# Mutating a minibinder against an ArsR/SmtB family regulator

The target was a metalloregulator ArsR/SmtB family transcription factor from a Demequina species.

Target sequence: MDPELEAQLLTQERDARLWAALSHPARRAVLEWLDVGPATATDLAGSISARFGVRRSRASQHLRALAAAGLVRVIHDGSERWYAIADDAALPVARWLRDRGLISERGEGR

Starting binder sequence: SEEDDEEALQALLEAFGMTEEELRERLRELIDFFEDVLSGRPSPRRSRRLAREAVLFVALGPEVGPEIFEKLLKEVKDEQ

The predicted pose of the binder on its target:
């Protein structure tokens, strides 16, 4: 009902999703691997499964969590799904830092 | 205390594998990067690598020493 309360709840939900996505070492490893460029979902799931000893369905859940948090994007090329670091992956983190008072939007002189 | 802060700082430096001067320089770069991101200023050539590094840096810093990490960020920000 209150637009400001609704905006606060949406922000809290977004921040929670971001930190949940970043809190798992397998998901952080994916971000490191994608630094060199995009990779297929099949290759990433295989690497997660091998490194962390989980089933491929669990590995796929990790990839979806990163995408839902806006940290990676999915590219469809024929029957292949590719993952890459999202172009705006830094924005959710920047907003979180601003909300905590650790950075400011710009050198506003007013 | 100052002794507790120094111990926490040394743990943070060890976790990041750098000197205090290197850490502060990196924090200046991160502050500039994230403020550019918020303002919408273009920084396209380094955006992907810096985004990954910044996200991992922020995720790991609080885990190692949240009070000292936040204190250093504020100090570096205030110096600029």

All structures and binding changes described here were predicted by computation, and none was observed experimentally.

## L73G

Leu73, in the binder's fourth helix, rested against the target's Leu102. Replacing it with glycine was predicted to be deleterious, so the starting design remained the template. Gly73 made no lasting contact, and although binder Pro62 reached target Trp19, that probably could not repay the lost hydrophobic packing.

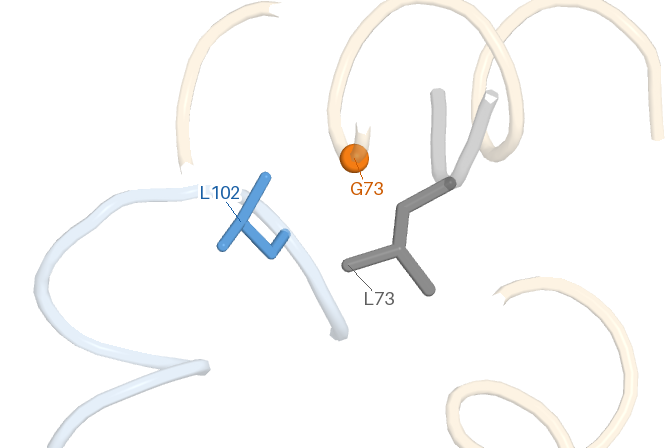
L73G beside target Leu102, with the old side chain in gray, the new one in orange and target residues in blue. Dashes in these pictures mark polar contacts in a single prediction; the description keeps to bonds found in a majority of the models.

## F34V and E70I

Phe34, in the second helix, lay across target Ala90, Val93, Ala94 and Leu97, while Glu70, in the fourth, paired with target Arg100 and touched Leu102. The double mutant came out far behind in the prediction and was dropped. It could not be placed reliably on the target, and this variant alone could not show which mutation was responsible.

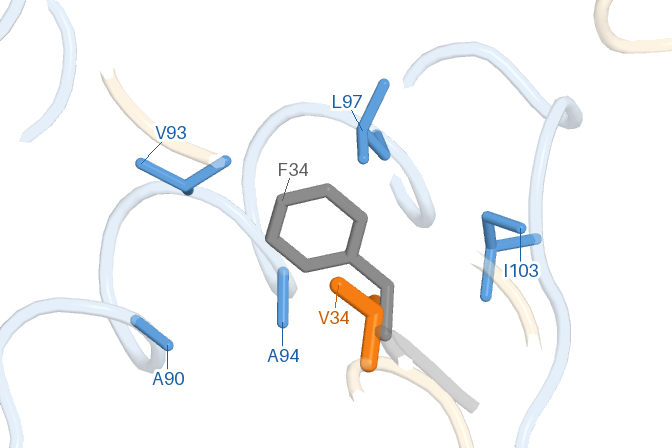
F34V with target Ala90, Val93, Ala94, Leu97 and Ile103.

## R49K

Arg49, in the third helix, only grazed target Asp35. Lysine here was predicted to be neutral, and the template kept arginine. Lys49 formed a salt bridge with Asp35, but swapping one flexible cation for another apparently gained little.

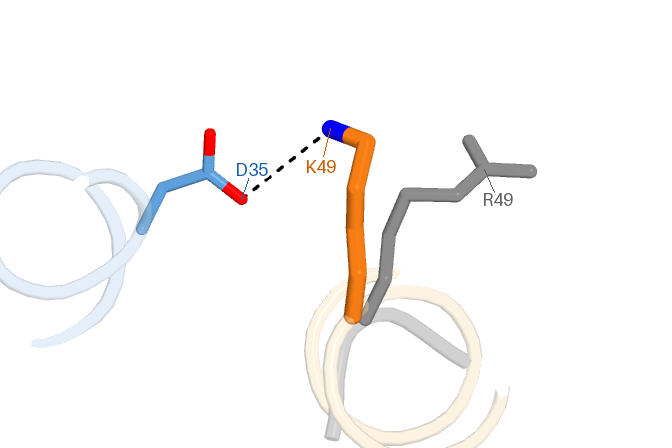
R49K next to target Asp35.

## F34V

This variant changed only Phe34, the ring covering the target helix from Ala90 to Leu97. It was expected to reduce affinity sharply and was not kept. Again no dependable binding mode emerged, so F34V sufficed for that effect without E70I. Valine was probably too short to cover this hydrophobic surface.

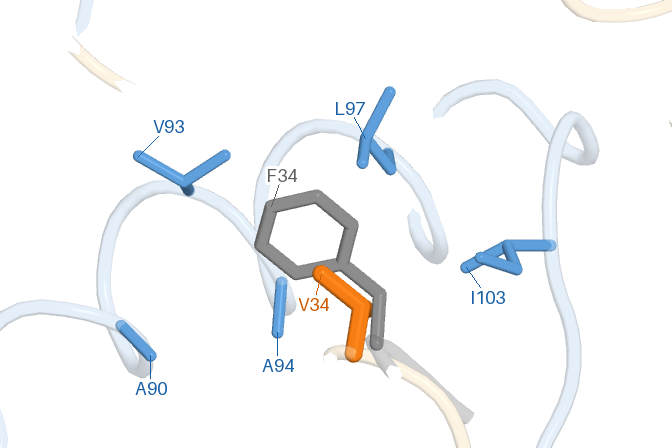
F34V facing target Ala90, Val93, Ala94, Leu97 and Ile103.

## E70P

Proline replaced Glu70, the partner of target Arg100 and Leu102. The mutation was predicted to be beneficial, and the variant became the template. Pro70 gave up the salt bridge and merely brushed Leu102, so the contacts did not explain the gain. An effect on the local backbone was one possibility.

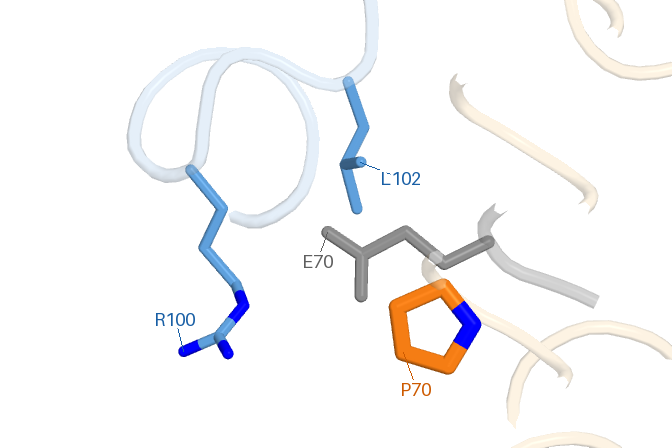
E70P near target Arg100 and Leu102.

## R52V

Arg52, in the third helix, lay against target Leu31 and Ile85 and formed a salt bridge with Asp35. The valine variant was expected to be a stronger binder and took over as the template. Val52 retained both hydrophobic partners, while binder Arg48 gained hydrogen bonds to the backbone of target Asp35 and Val36. Binder Leu56 lost touch with target Leu31. A compact side chain probably suited the nonpolar patch and left room for Arg48.

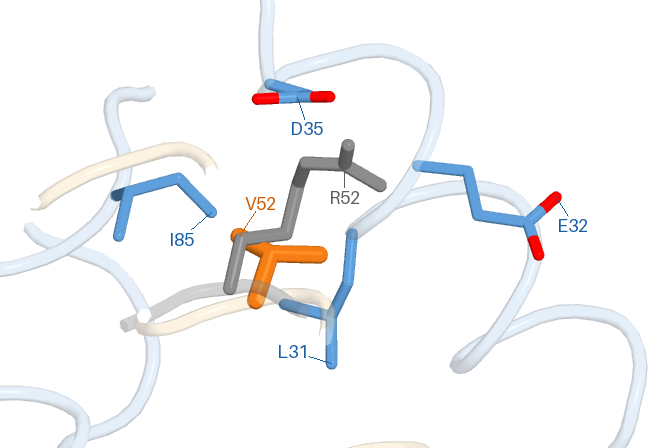
R52V among target Leu31, Glu32, Asp35 and Ile85.

## K74M

Lys74, in the fourth helix, skimmed target Gly101 and Leu102. Methionine was predicted to be harmless but no improvement, and was not adopted. Both Met74 and binder Lys77 now packed against Leu102, which suggested that extra coverage of this loop residue was worth little.

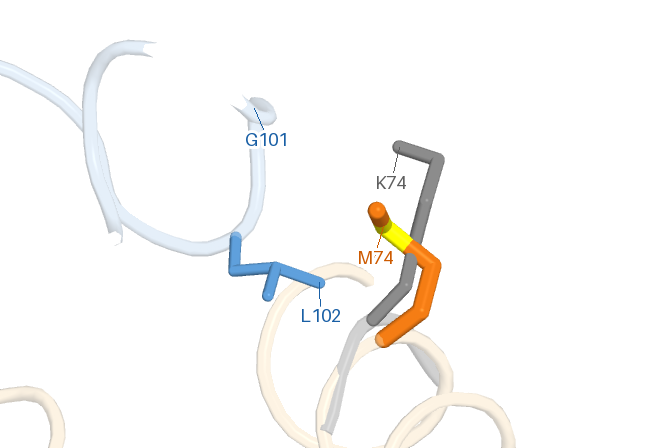
K74M beside target Gly101 and Leu102.

## V52L and V58P

Both sites lay in the third helix, Val52 against target Leu31 and Ile85, and Val58 against target Trp19 and Val93. Together the mutations were expected to reduce affinity, and the template stood. Leu52 additionally reached target Asp35 and Pro58 kept valine's partners, but amid other rearrangements binder Arg48 lost its hydrogen bond to target Val36. Crowding by leucine or helix strain from proline could each have contributed.

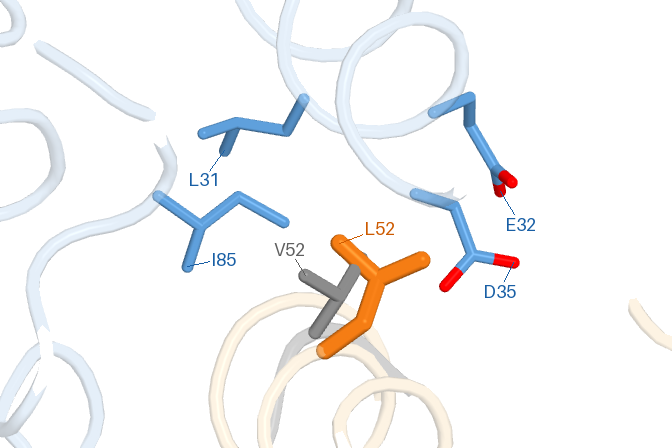
V52L with target Leu31, Glu32, Asp35 and Ile85.

## F34Y

This mutation added a hydroxyl to Phe34, which contacted target Ala90, Val93, Ala94 and Leu97. It was predicted to be harmful and was discarded. Tyr34 touched the same residues, and binder Arg49 even gained a hydrogen bond to target Asp35, so the contacts gave no clear cause. Placing a polar group against a nonpolar surface may have carried a cost.

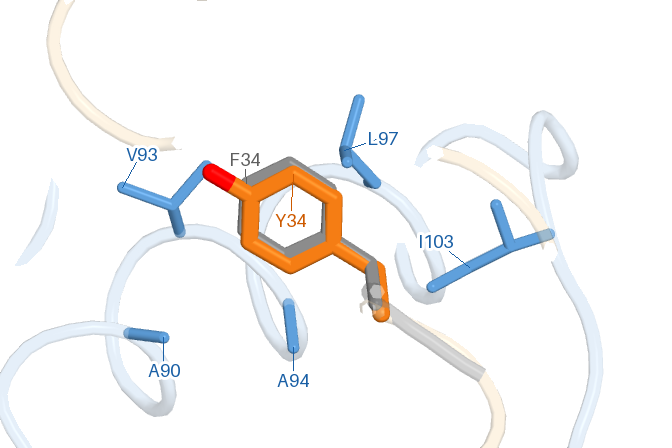
F34Y against target Ala90, Val93, Ala94, Leu97 and Ile103.

## A59E

Ala59, in the third helix, sat against target Leu22. Glutamate was predicted to be strongly deleterious, leaving the template unchanged. Glu59 formed a salt bridge with target Arg28 but no longer touched Leu22. Binder Arg48 also lost its hydrogen bonds to the target backbone, and binder Val55 left target Ala90. The larger, charged side chain probably disturbed the seating of the helix.

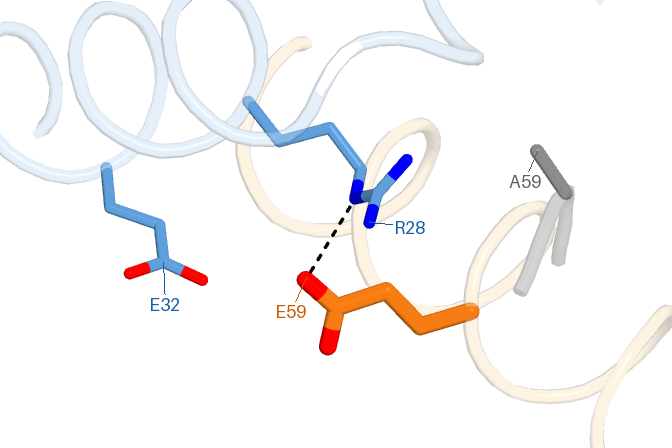
A59E near target Arg28 and Glu32, with the old binder laid onto the new pose.

## L38Y

Leu38, in the second helix, touched target Ala94, Arg95, Arg98, Ile103 and Glu105. Tyrosine came out level in the prediction and was not carried forward. Tyr38 kept those partners except Ile103, which also lost binder Ile31 but picked up binder Phe34. This partly polar site seemed able to accommodate a ring without rewarding it.

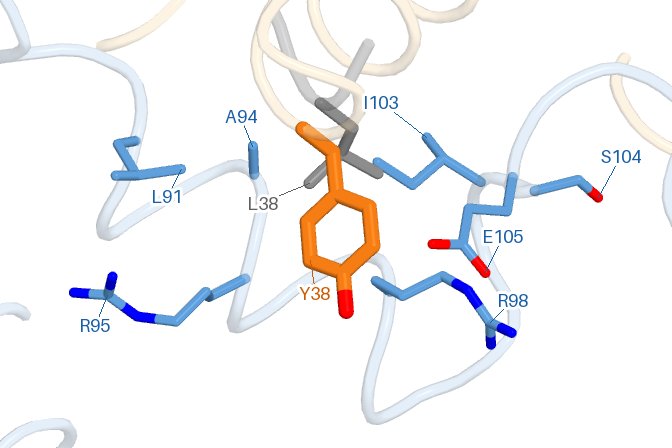
L38Y with target Leu91, Ala94, Arg95, Arg98 and the Ile103 to Glu105 stretch.

## E35L and L56I

Binder Glu35, in the second helix, touched target Ile103, hydrogen-bonded to the Ser104 backbone and paired with Arg106. Leu56, in the third, lay against target Arg28 and Glu32. The pair was expected to leave affinity about the same, and the template was retained. Ile56 kept leucine's partners, and Leu35 packed along target Ile103 to Glu105 without the polar bonds. Binder Asp36 also lost its bridge to Arg106. Either those bonds mattered little or new packing offset them.

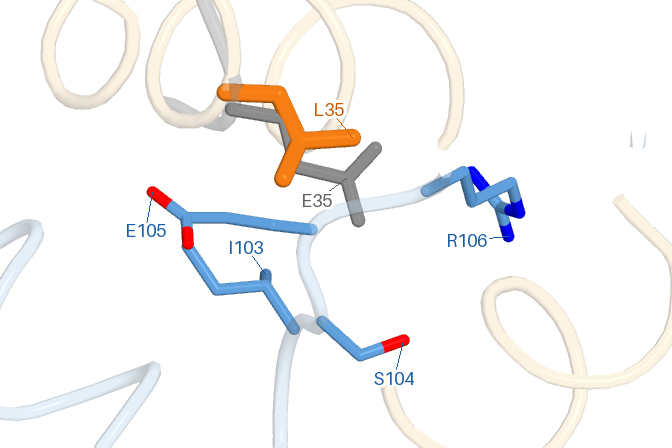
E35L alongside target Ile103, Ser104, Glu105 and Arg106.

## R48I

Arg48, in the third helix, packed against target Asp35 and Ile85 and donated hydrogen bonds to the backbone of Asp35 and Val36. The isoleucine variant was expected to be a much weaker binder and was set aside. Ile48 still touched Asp35 and Ile85, and binder Val58 reached target Trp96, but the hydrogen bonds were gone. A short, branched side chain perhaps offered too little in their place.

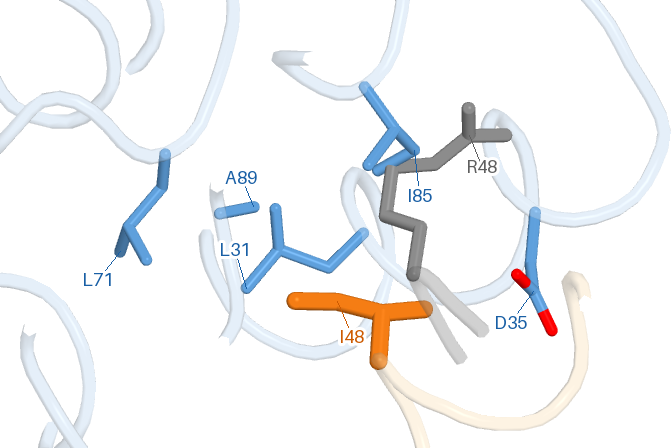
R48I with target Leu31, Asp35, Leu71, Ile85 and Ala89, the old binder laid onto the new pose.

## V52L and E63D

Val52 contacted target Leu31 and Ile85, and Glu63, further along the third helix, formed a salt bridge with target Arg28. This combination came out behind in the prediction and was not kept. Leu52 traded Ile85 for target Asp35, while the shorter Asp63 only grazed target Ser23 and Arg28. Binder Arg48 lost target Ile85 and its bond to Val36. That bond had now vanished in both Leu52 variants, hinting at crowding, though neither isolated the leucine.

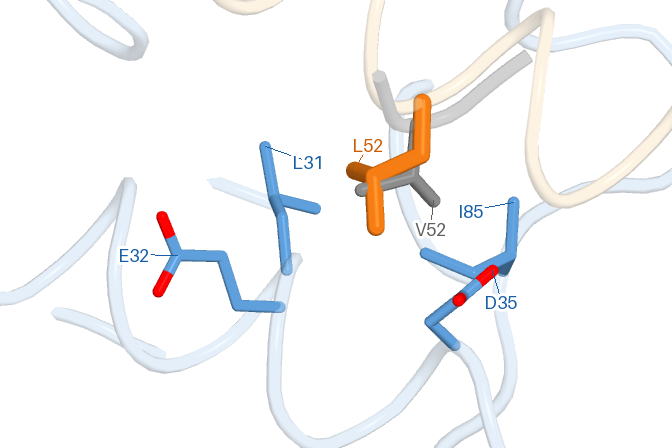
V52L amid target Leu31, Glu32, Asp35 and Ile85.

## L38M and K74I

Leu38 lay against target Ala94, Arg95, Arg98, Ile103 and Glu105, and Lys74 lightly touched target Gly101 and Leu102. The two mutations were predicted to be neutral together, so the template stayed. Met38 let go of Ile103 and Glu105, whereas Ile74 packed against Leu102. As in the earlier single mutants, both positions appeared tolerant.

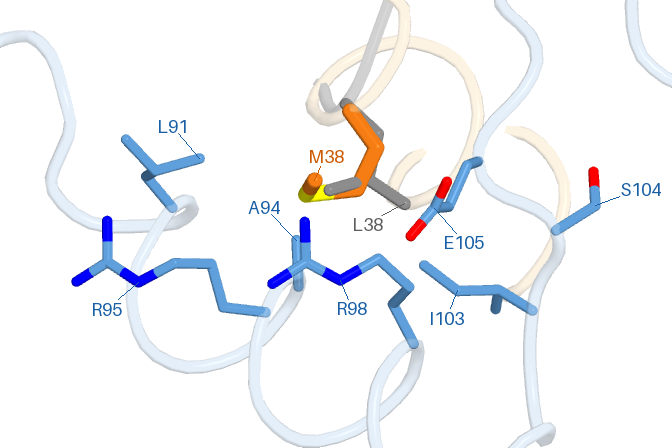
L38M with target Leu91, Ala94, Arg95, Arg98 and Ile103 through Glu105.

## L73A

Alanine replaced Leu73, which packed against target Leu102. The mutation was expected to reduce affinity and was not adopted. Ala73 scarcely reached Leu102, and binder Leu60 lost target Arg28. Together with the glycine variant, this suggested that the position needed a sizeable hydrophobic side chain.

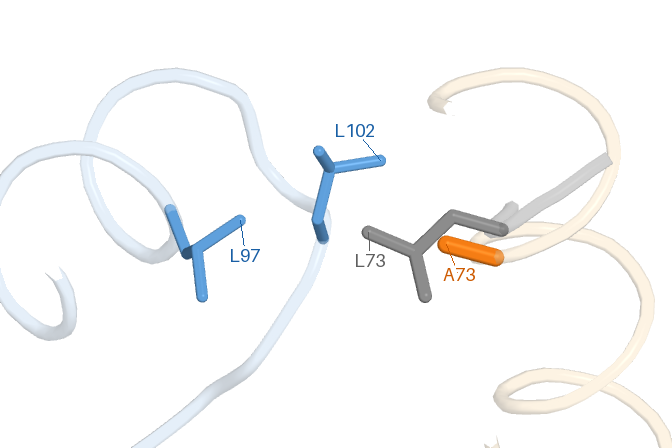
L73A near target Leu97 and Leu102.

## V52W

Tryptophan took the place of Val52 on the patch formed by target Leu31 and Ile85. It was predicted to be harmful, and the template kept valine. The binder shifted and Trp52 found no stable partner. Binder Arg48 lost its hydrogen bonds to the target backbone, and binder Val55 lost target Ala90. The indole was probably too bulky for the site.

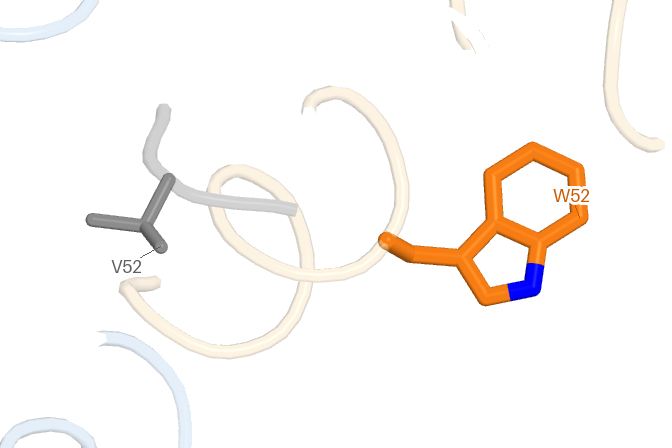
V52W with the old binder laid onto the new pose and no target residue close enough to draw.

## R48Y and V55I

Arg48 hydrogen-bonded to the backbone of target Asp35 and Val36 and packed against Asp35 and Ile85. Val55, two turns along the same helix, touched target Leu22, Ala90 and Val93. The double mutant was expected to enhance affinity and became the template. Tyr48 kept the packing without the hydrogen bonds, Ile55 extended to target Leu71 and Ala89, and binder Ala59 gained target Trp19. Isoleucine may have filled its pocket better, and tyrosine may have offered a broader surface than Ile48 had, but neither mutation was tested alone.

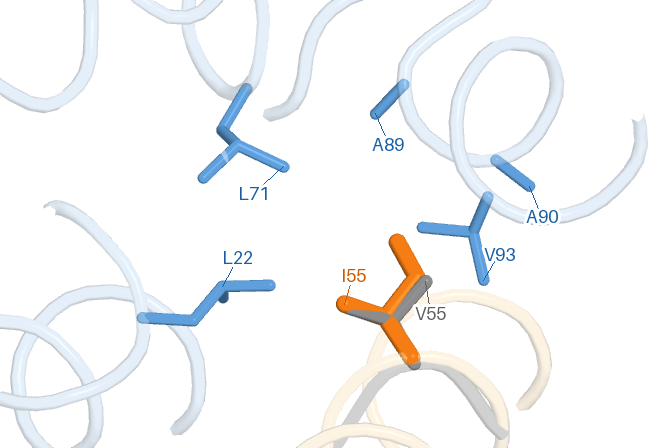
V55I among target Leu22, Leu71, Ala89, Ala90 and Val93.

## The resulting design

The best design carried R48Y, R52V, V55I and E70P. It came out far ahead of the starting binder in the prediction, with a confidently modelled interface.

Its sequence: SEEDDEEALQALLEAFGMTEEELRERLRELIDFFEDVLSGRPSPRRSYRLAVEAILFVALGPEVGPEIFPKLLKEVKDEQ

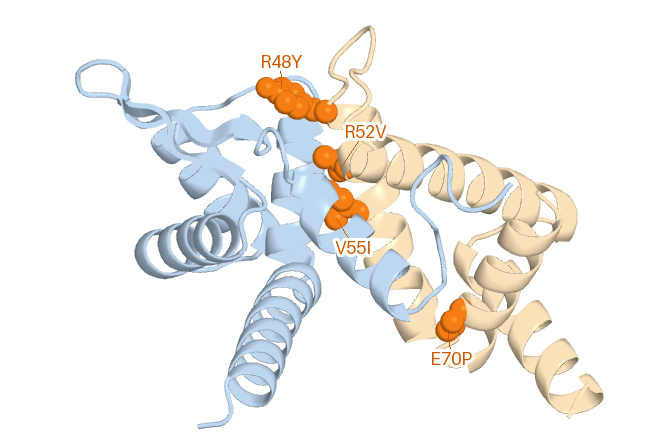
The whole final complex, with the target in pale blue, the binder in pale orange and side chains that differ from the start as orange spheres.

## What this target wants from a binder

The predictions favored close hydrophobic packing from the binder's second and third helices. Position 34 did best with phenylalanine over target Val93, Ala94 and Leu97, with tyrosine predicted to be harmful and valine much more so. Position 52 favored compact valine against target Leu31 and Ile85, and position 59 favored small, nonpolar alanine beside target Leu22. Tyrosine at 48 and isoleucine at 55 were favored as a pair, the latter reaching between target Leu22, Leu71 and Val93. In the fourth helix, the predictions favored leucine at 73 against target Leu102, and proline over glutamate at 70.

Binder positions 38, 49 and 74 tolerated the substitutions tried, as did 35 and 56 together. Salt bridges were a poor guide, since both new ones brought no predicted benefit and two favorable mutations each removed one. The predictions argued against shrinking Phe34 or Leu73, placing isoleucine at 48, adding bulk at 52 or introducing glutamate at 59.